Reading an antibody interface through its side chains

An arginine extends its long, positively charged side chain from a helix of our target, an ABM domain-containing protein from Alphaproteobacteria. It belongs to a site that combines a helical surface, where charged residues mix with hydrophobic ones, and a strand whose backbone is open to hydrogen bonding.

The target sequence is: MSRKPVVRMAELEIDPDTLETYRALLTEEIEASLALEDGVLSLSAVSIRDNPNRIRILEVYADQEAYEAHLRTPHFLKYKNQTAHMVTSLTLIEVDPIAMRAKP

The binder is an antibody Fv, and its heavy and light chains start as: VH: EVQLVQSGAEVKKPGSSVKVSCKASGGDFRIYEISWVRQAPGQGLEWMGGITLILGTTNYAQKFQGRVTITADESTSTAYMELSSLRSEDTAVYYCARGYIDSGGFESWGQGTLVTVSS VL: NFMLTQPHSVSESPGKTVTISCTRSSGSITSSNVYWYQQRPGSAPTTVIYRNSYRPSGVPDRFSGSIDSSSNSASLTISGLKTEDEADYYCQSADPSQKGIVFGGGTKLTVL

In silico complex, binder last:
């Protein structure tokens, strides 16, 4: 067993007709995750400039157990259930950190 | 390590139904998608449908809509696939397979269950 | 719905390299991750590549996966071929819009 962080990049495309609703649900999920789960170290979501339906999320979990606990939370499940029909493309990319730093 | 163990082979008559089980060991059964994939003799893999218990969702391939029912029992970590109105062309090996939700694929496969439909 | 097209068979000599293609018929190959499964005769499939290019624990590093967006395809490459690599190989992708799974037709690899 390792205390190796789980780091992933999610690349999504969102149906433009539902984009405003999707952004609200994603924001709510991210805020709840950081507030309620010690094992969620960082969730950073951005959209591509001039292509707002293209979303990139860098996800950092303390370890595999933290990631699996995240999948069981009510805020993740609400997000997943309510956005399922809005997502037209989803790929997950395993990444190796080079440096991850943030100011207080 | 997660293992998927399926129920034994079945011999069925046309017009009947079969229910195959897939018991998962290890991990949290709720956060996986369990799919059923069949393979007729000499043929490729064909997705039938899948269930994600924690999301409360079940999806079926159009070809099997109306004939297949996929269920799960969280307390026993067991998924089930029931195929009704059996025909001889339903003779196949039936596999369960699992992956995390959002993975889009499978990391583990059951050993397969041969279902033979003959008069 | 989309289809994934694979060659029906490929063959190559031990020690050589083979590449098995998987071409998506509509929409982009980059819209979902691609998985590769190996199925030896009489056995259940096993996963040899997940999420386009990663190997599960226990899969030799001579197996590799790649994506080519220009040809709208994924590829499985097996270098240093061994006789135990003789198997059927399937690519697979998800269709998020239809909430379903699509398999390629399969490729029989013969090692001569």
């Amino acid at each position: 067993m390792s205390r190796k962080p789980v780091v992933r990049m999610a690349e999504l495309e969102i149906d433009p007709d539902t984009l405003e609703t999707y952004r609200a649900l994603l924001t709510e999920e991210i805020e709840a995750s950081l507030a309620l789960e010690d094992g969620v170290l960082s969730l950073s979501a951005v959209s591509i400039r001039d292509n707002p339906n293209r979303i990139r999320i860098l996800e950092v979990y303390a370890d595999q157990e933290a990631y699996e606990a995240h999948l069981r939370t009510p805020h993740f499940l609400k997000y997943k259930n309510q956005t399922a029909h809005m997502v037209t493309s989803l790929t997950l990319i395993e990444v190796d950190p080079i440096a991850m730093r943030a100011k207080p | 390590e997660v293992q998927l163990v399926q129920s034994g082979a079945e011999v069925k008559k046309p017009g009947s139904s079969v229910k195959v089980s897939c018991k998962a060991s290890g991990g949290d059964f709720r956060i996986y998608e369990i799919s059923w994939v069949r393979q007729a003799p000499g043929q490729g893999l064909e997705w039938m449908g899948g269930i994600t218990l924690i999301l409360g969702t079940t999806n079926y391939a159009q070809k099997f809509q109306g004939r297949v029912t996929i269920t799960a029992d969280e307390s026993t970590s067991t998924a089930y696939m029931e195929l009704s109105s059996l025909r001889s062309e339903d003779t196949a090996v039936y596999y369960c397979a699992r992956g995390y939700i959002d993975s889009g694929g499978f990391e583990s496969w059951g050993q397969g269950t041969l279902v033979t439909v003959s008069s | 719905n989309f289809m994934l097209t694979q060659p029906h068979s490929v063959s190559e000599s031990p020690g050589k390299t083979v590449t098995i293609s998987c071409t998506r018929s509509s929409g982009s190959i980059t819209s979902s991750n691609v998985y590769w499964y190996q199925q030896r005769p009489g056995s259940a499939p096993t996963t040899v590549i997940y999420r386009n290019s990663y190997r599960p624990s226990g899969v030799p590093d001579r197996f590799s996966g790649s994506i080519d967006s220009s040809s709208n395809s994924a590829s499985l490459t097996i270098s240093g071929l061994k006789t135990e690599d003789e198997a059927d190989y399937y690519c697979q992708s998800a269709d998020p819009s239809q909430k379903g799974i699509v398999f390629g037709g399969g490729t029989k690899l013969t090692v001569l």

All structures and binding effects here are computed, not measured. Numbering runs sequentially along each chain, with antibody residues marked heavy or light. Each variant is built on the best design so far, the incumbent, and compared with it.

What does light P96Y do in CDR-L3?

Result: Predicted binding is improved, and this variant becomes the incumbent. The proline only grazes target V87, T88 and L90, whereas the tyrosine rests against L90. Its larger ring probably covers the hydrophobic leucine better, although heavy I101 loses its packing against target L71 and F76.

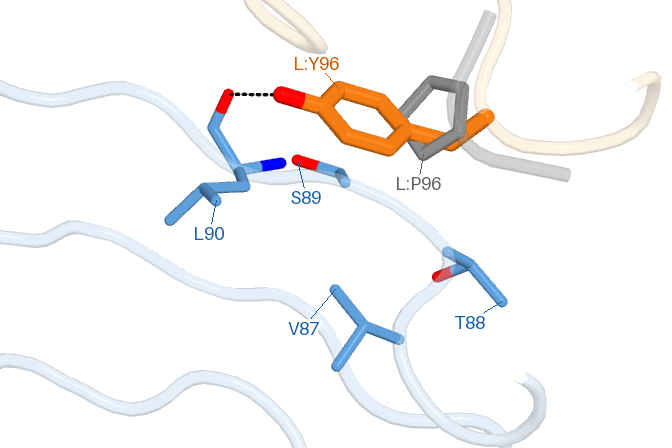
Light P96Y is shown with target V87, T88, S89 and L90, with the old side chain gray, the new one orange and the target residues blue. In every panel, a dashed line is a polar contact in that particular model; the text goes by what most predictions agree on, which may be fewer bonds.

How does heavy D28Q fare in CDR-H1?

Result: It ranks worse and is set aside. The aspartate forms a salt bridge with target R72, the helix arginine, which neutral glutamine hardly contacts. Losing that charge pair is the likely cost, even though heavy R30 also ceases to sit near the like charge of R72.

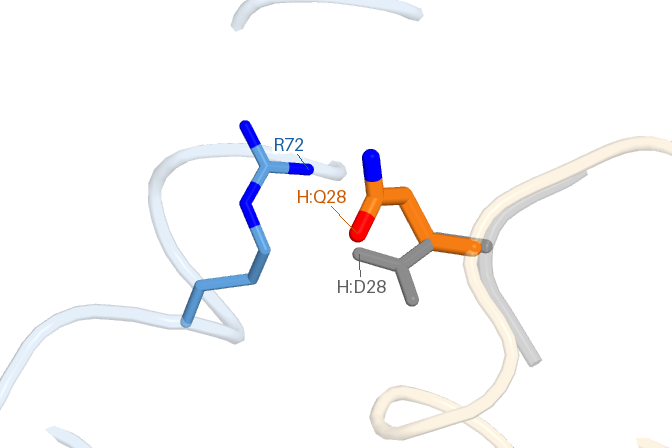
Heavy D28Q is shown beside target R72.

What about heavy L53P/light K99Q, in CDR-H2 and CDR-L3?

Result: The pair comes out ahead in the prediction, and both replacements are kept. Heavy position 53 has no consistent target contact before or after, and light position 99 only brushes target A84 and H85 either way. Elsewhere, light S31 gains packing against target S89, while heavy D102 loses it against target L90. These contacts neither explain the gain nor assign it to one replacement.

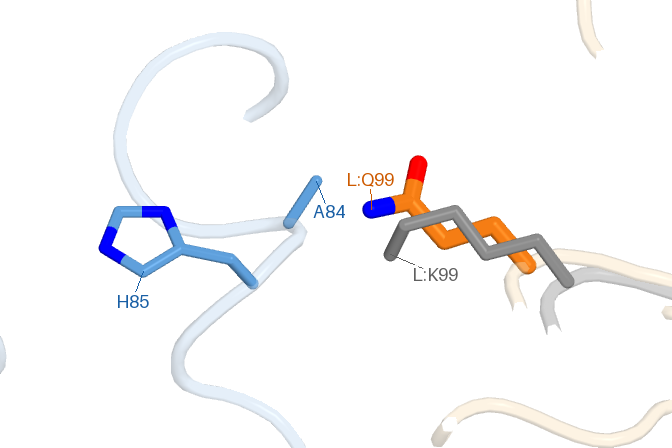
Light K99Q appears with target A84 and H85.

What happens with heavy D28G?

Result: The variant ranks far worse, so the incumbent stays. No reliable bound structure emerges, leaving no new contacts to inspect. Glycine removes the carboxylate that pairs with target R72 and may also loosen the loop.

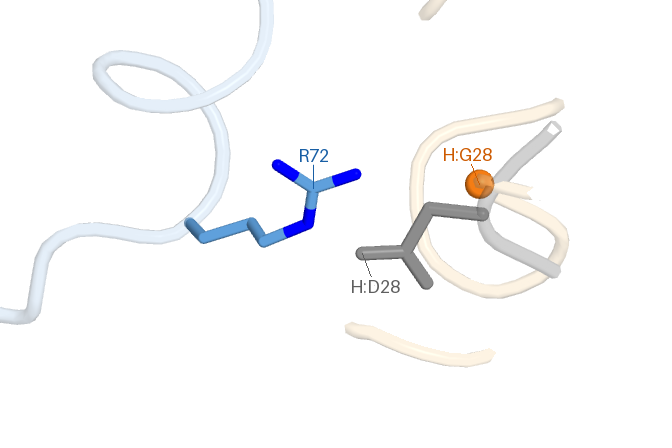
Heavy D28G is drawn with target R72.

How does light N33L play out in CDR-L1?

Result: It is expected to hurt and is dropped. Both side chains lie against target T91, but only asparagine can hydrogen bond to the backbone of target L92. That loss plausibly matters, even though light R51 and light Y96 pick up bonds to the same strand's backbone.

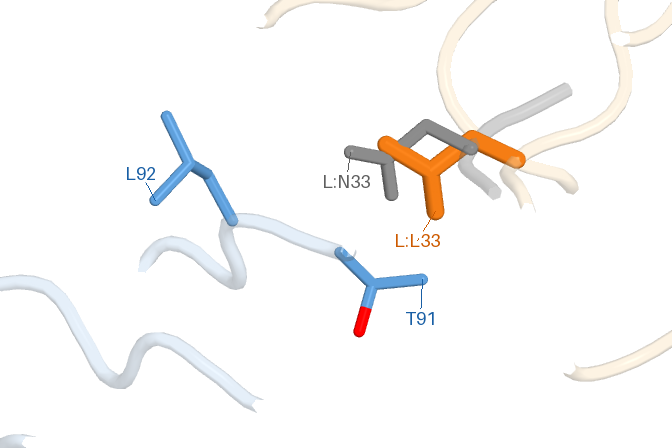
Light N33L is shown with target T91 and L92.

What comes of heavy I54L in CDR-H2?

Result: Predicted binding is essentially unchanged, and the incumbent keeps its isoleucine. Both residues nestle against target R72 and L77, which suggests that this spot accepts either shape of a medium-sized hydrophobic side chain.

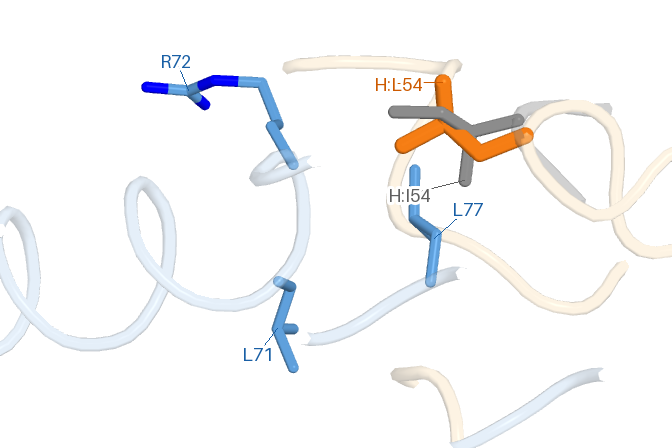
Heavy I54L appears among target L71, R72 and L77.

What does light Y54N do in CDR-L2?

Result: It is expected to enhance affinity and joins the incumbent. The tyrosine leans on target E94 and hydrogen bonds to its backbone, while the smaller asparagine keeps only the packing. Heavy D102 regains contact with target L90, and light S31 loses its packing against target S89. The contacts give no clear reason for the improvement.

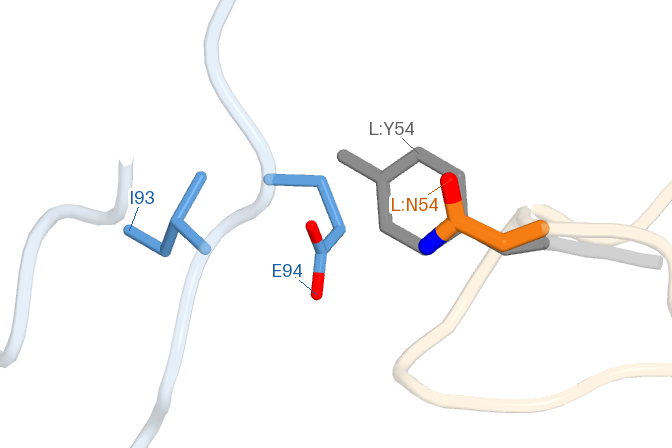
Light Y54N is drawn beside target I93 and E94.

How does heavy D28N/light S31N compare?

Result: Predicted binding is sharply reduced, and neither replacement is kept. Heavy N28 resembles aspartate in shape but lacks its charge, and the salt bridge with target R72 gives way to a glancing contact. In CDR-L1, light N31 preserves the backbone-to-backbone hydrogen bond with target L90 and adds packing against target S89. The other replacements of heavy D28 point to the lost charge, though light S31N may share the cost.

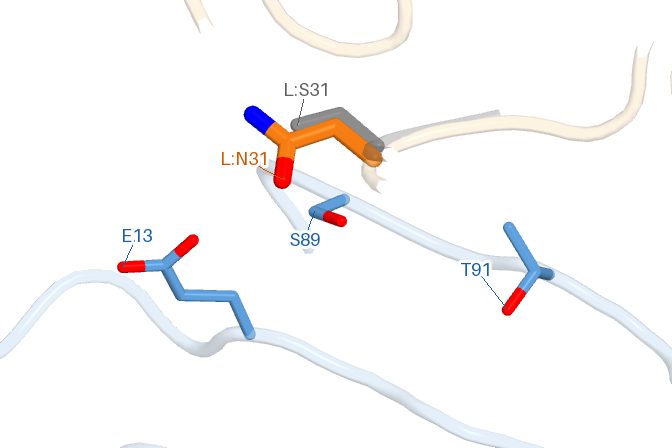
Light S31N is shown with target E13, S89 and T91.

What about the neighboring position, with light S32Y?

Result: This variant comes out behind in the prediction and is discarded. The serine skims target L90 and T91, while the tyrosine presses against target S89 and L90. Light Y96 loses its own contact with S89, so the two rings may compete for one stretch of strand.

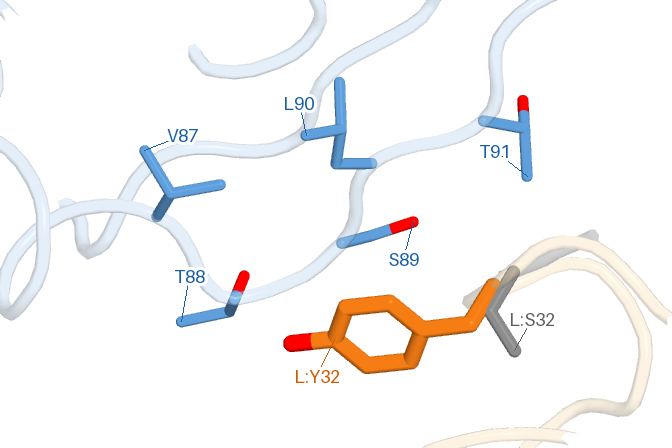
Light S32Y appears alongside target V87, T88, S89, L90 and T91.

Where does light S31N/R51I land?

Result: It is expected to reduce affinity, and the incumbent stands. Light N31 again keeps its backbone bond and adds contact with target S89. In CDR-L2, light I51 still lies against target L92 but gives up the arginine's salt bridge with target E94. That loss may outweigh removing a positive charge near target R8, although neither replacement is tested alone.

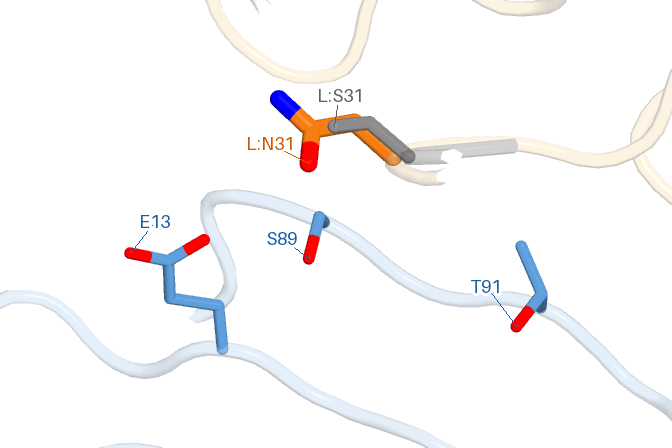
Light S31N is drawn near target E13, S89 and T91.

What follows from light G100E in CDR-L3?

Result: It ranks about the same and is not carried forward. Neither glycine nor glutamate holds a contact with the target, so the added charge probably has little to act on.

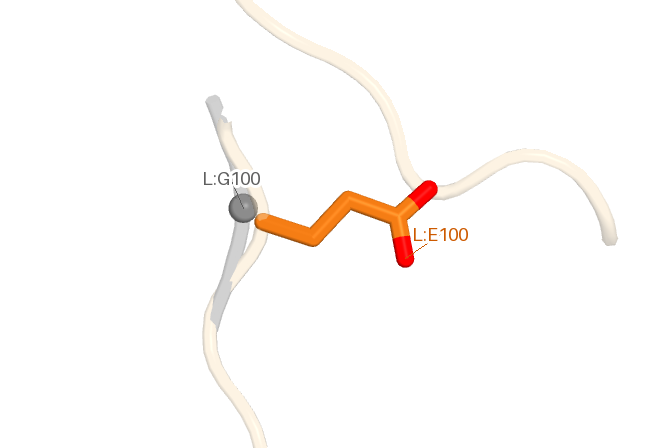
Light G100E is shown with no target residue close enough to draw.

And how does light S32G fare?

Result: The prediction is about level, so serine stays. Glycine makes the same faint contact with target L90 and T91, while light Y96 gains a hydrogen bond to the L90 backbone. Taken with the tyrosine variant, this suggests that small size matters more here than the serine hydroxyl.

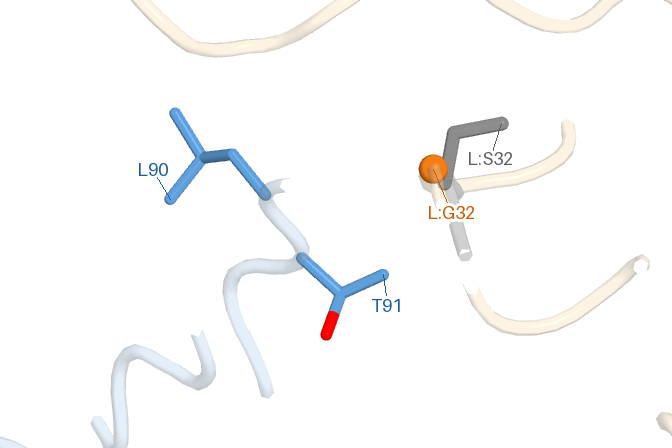
Light S32G appears with target L90 and T91.

What does heavy S103D/G104I do in CDR-H3?

Result: The pair is expected to help, and both replacements enter the incumbent. Before and after, heavy position 103 only brushes target L92 and heavy position 104 has no lasting target contact. The changes appear in their neighbors: heavy Y100 and I101 gain packing against target L71, heavy D102 switches its salt bridge from target K80 to target R8, and heavy L55 leaves K80. The replacements may act by reshaping the loop, though their separate contributions are unknown.

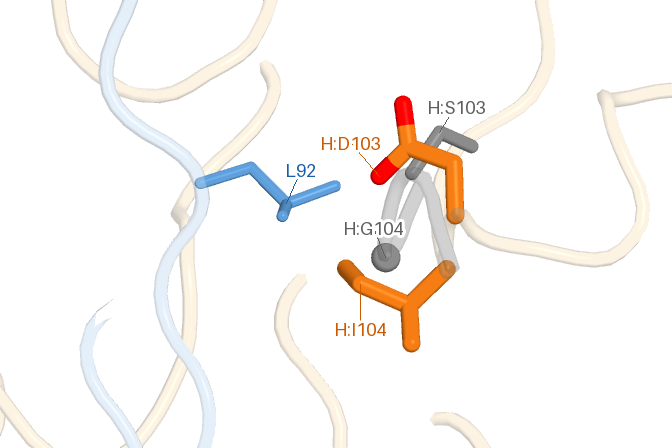
Heavy S103D/G104I is shown with target L92.

How does heavy I31R/D102L, spanning CDR-H1 and CDR-H3, turn out?

Result: It falls far behind in the prediction and is rejected. In the incumbent, heavy I31 sits against target E68, L71 and R72. Heavy D102 pairs with target R8, hydrogen bonds to target Y67, and contacts both Y67 and L71. The variant cannot be placed with confidence, but it plausibly brings a positive charge too near R72 while depriving R8 of its partner.

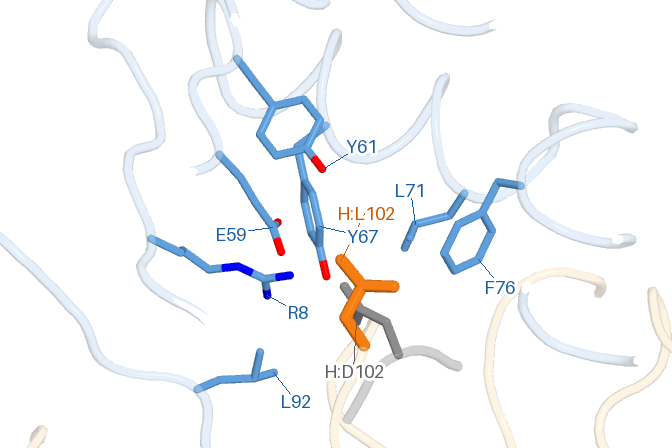
Heavy D102L, with the variant laid onto the earlier design's pose, is shown with target R8, E59, Y61, Y67, L71, F76 and L92.

What happens with heavy D102V/light N33Q?

Result: Predicted binding is greatly reduced, and the incumbent is retained. Valine settles against target F76 and L92 but loses the aspartate's bonds to target R8 and Y67. Heavy Y100 loses packing against target Y67 and L71, and heavy I101 against L71. Light Q33 preserves the asparagine's contacts and adds packing against L92, which makes the valine the likelier cause, though this pair cannot prove it.

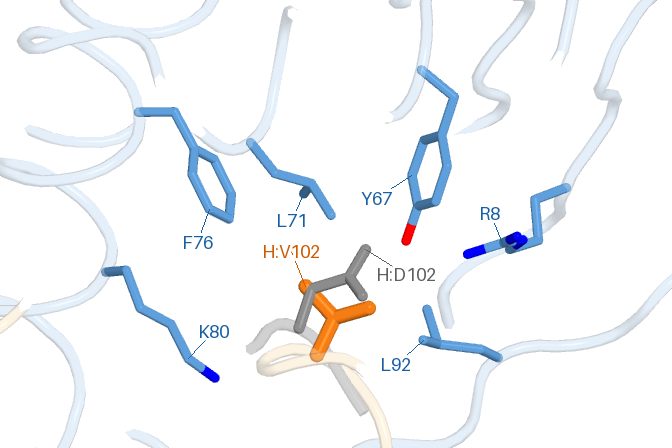
Heavy D102V is drawn with target R8, Y67, L71, F76, K80 and L92.

The best design overall carries heavy L53P/S103D/G104I and light Y54N/P96Y/K99Q. It ranks far better than the start, and its interface is predicted with confidence.

Its sequences are: VH: EVQLVQSGAEVKKPGSSVKVSCKASGGDFRIYEISWVRQAPGQGLEWMGGITPILGTTNYAQKFQGRVTITADESTSTAYMELSSLRSEDTAVYYCARGYIDDIGFESWGQGTLVTVSS VL: NFMLTQPHSVSESPGKTVTISCTRSSGSITSSNVYWYQQRPGSAPTTVIYRNSNRPSGVPDRFSGSIDSSSNSASLTISGLKTEDEADYYCQSADYSQQGIVFGGGTKLTVL

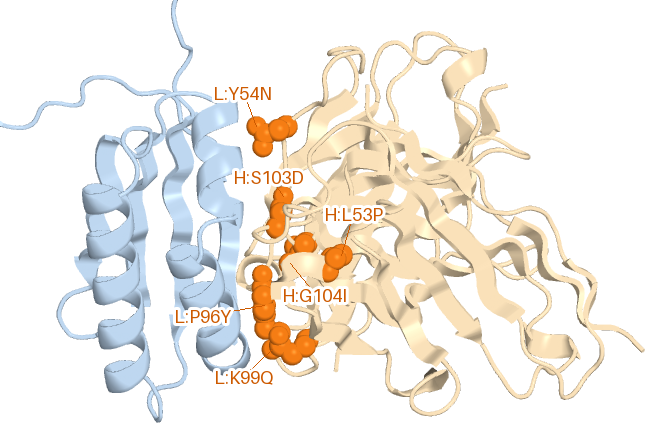
The whole final complex is shown with the target pale blue, the binder pale orange and the side chains that differ from the start as orange spheres.

So what does this target want from a binder? The predictions favor an aspartate at heavy 28 facing target R72. With less certainty, because the evidence comes from paired replacements, they also favor an aspartate at heavy 102 for target R8 and an arginine at light 51 for target E94. Heavy I31, I54, Y100 and I101 cover the helical surface with hydrophobic and aromatic side chains, and leucine serves about equally well at heavy 54.

Along the strand, the predictions favor a tyrosine at light 96 against target L90, an asparagine at light 33 to bond with the backbone of target L92, and a small residue at light 32, beside the backbone pairing of light S31 with L90. They argue against crowding light 32, neutralizing heavy 28, or trading the interface's salt bridges and the hydrogen bond at light 33 for hydrophobic contact alone.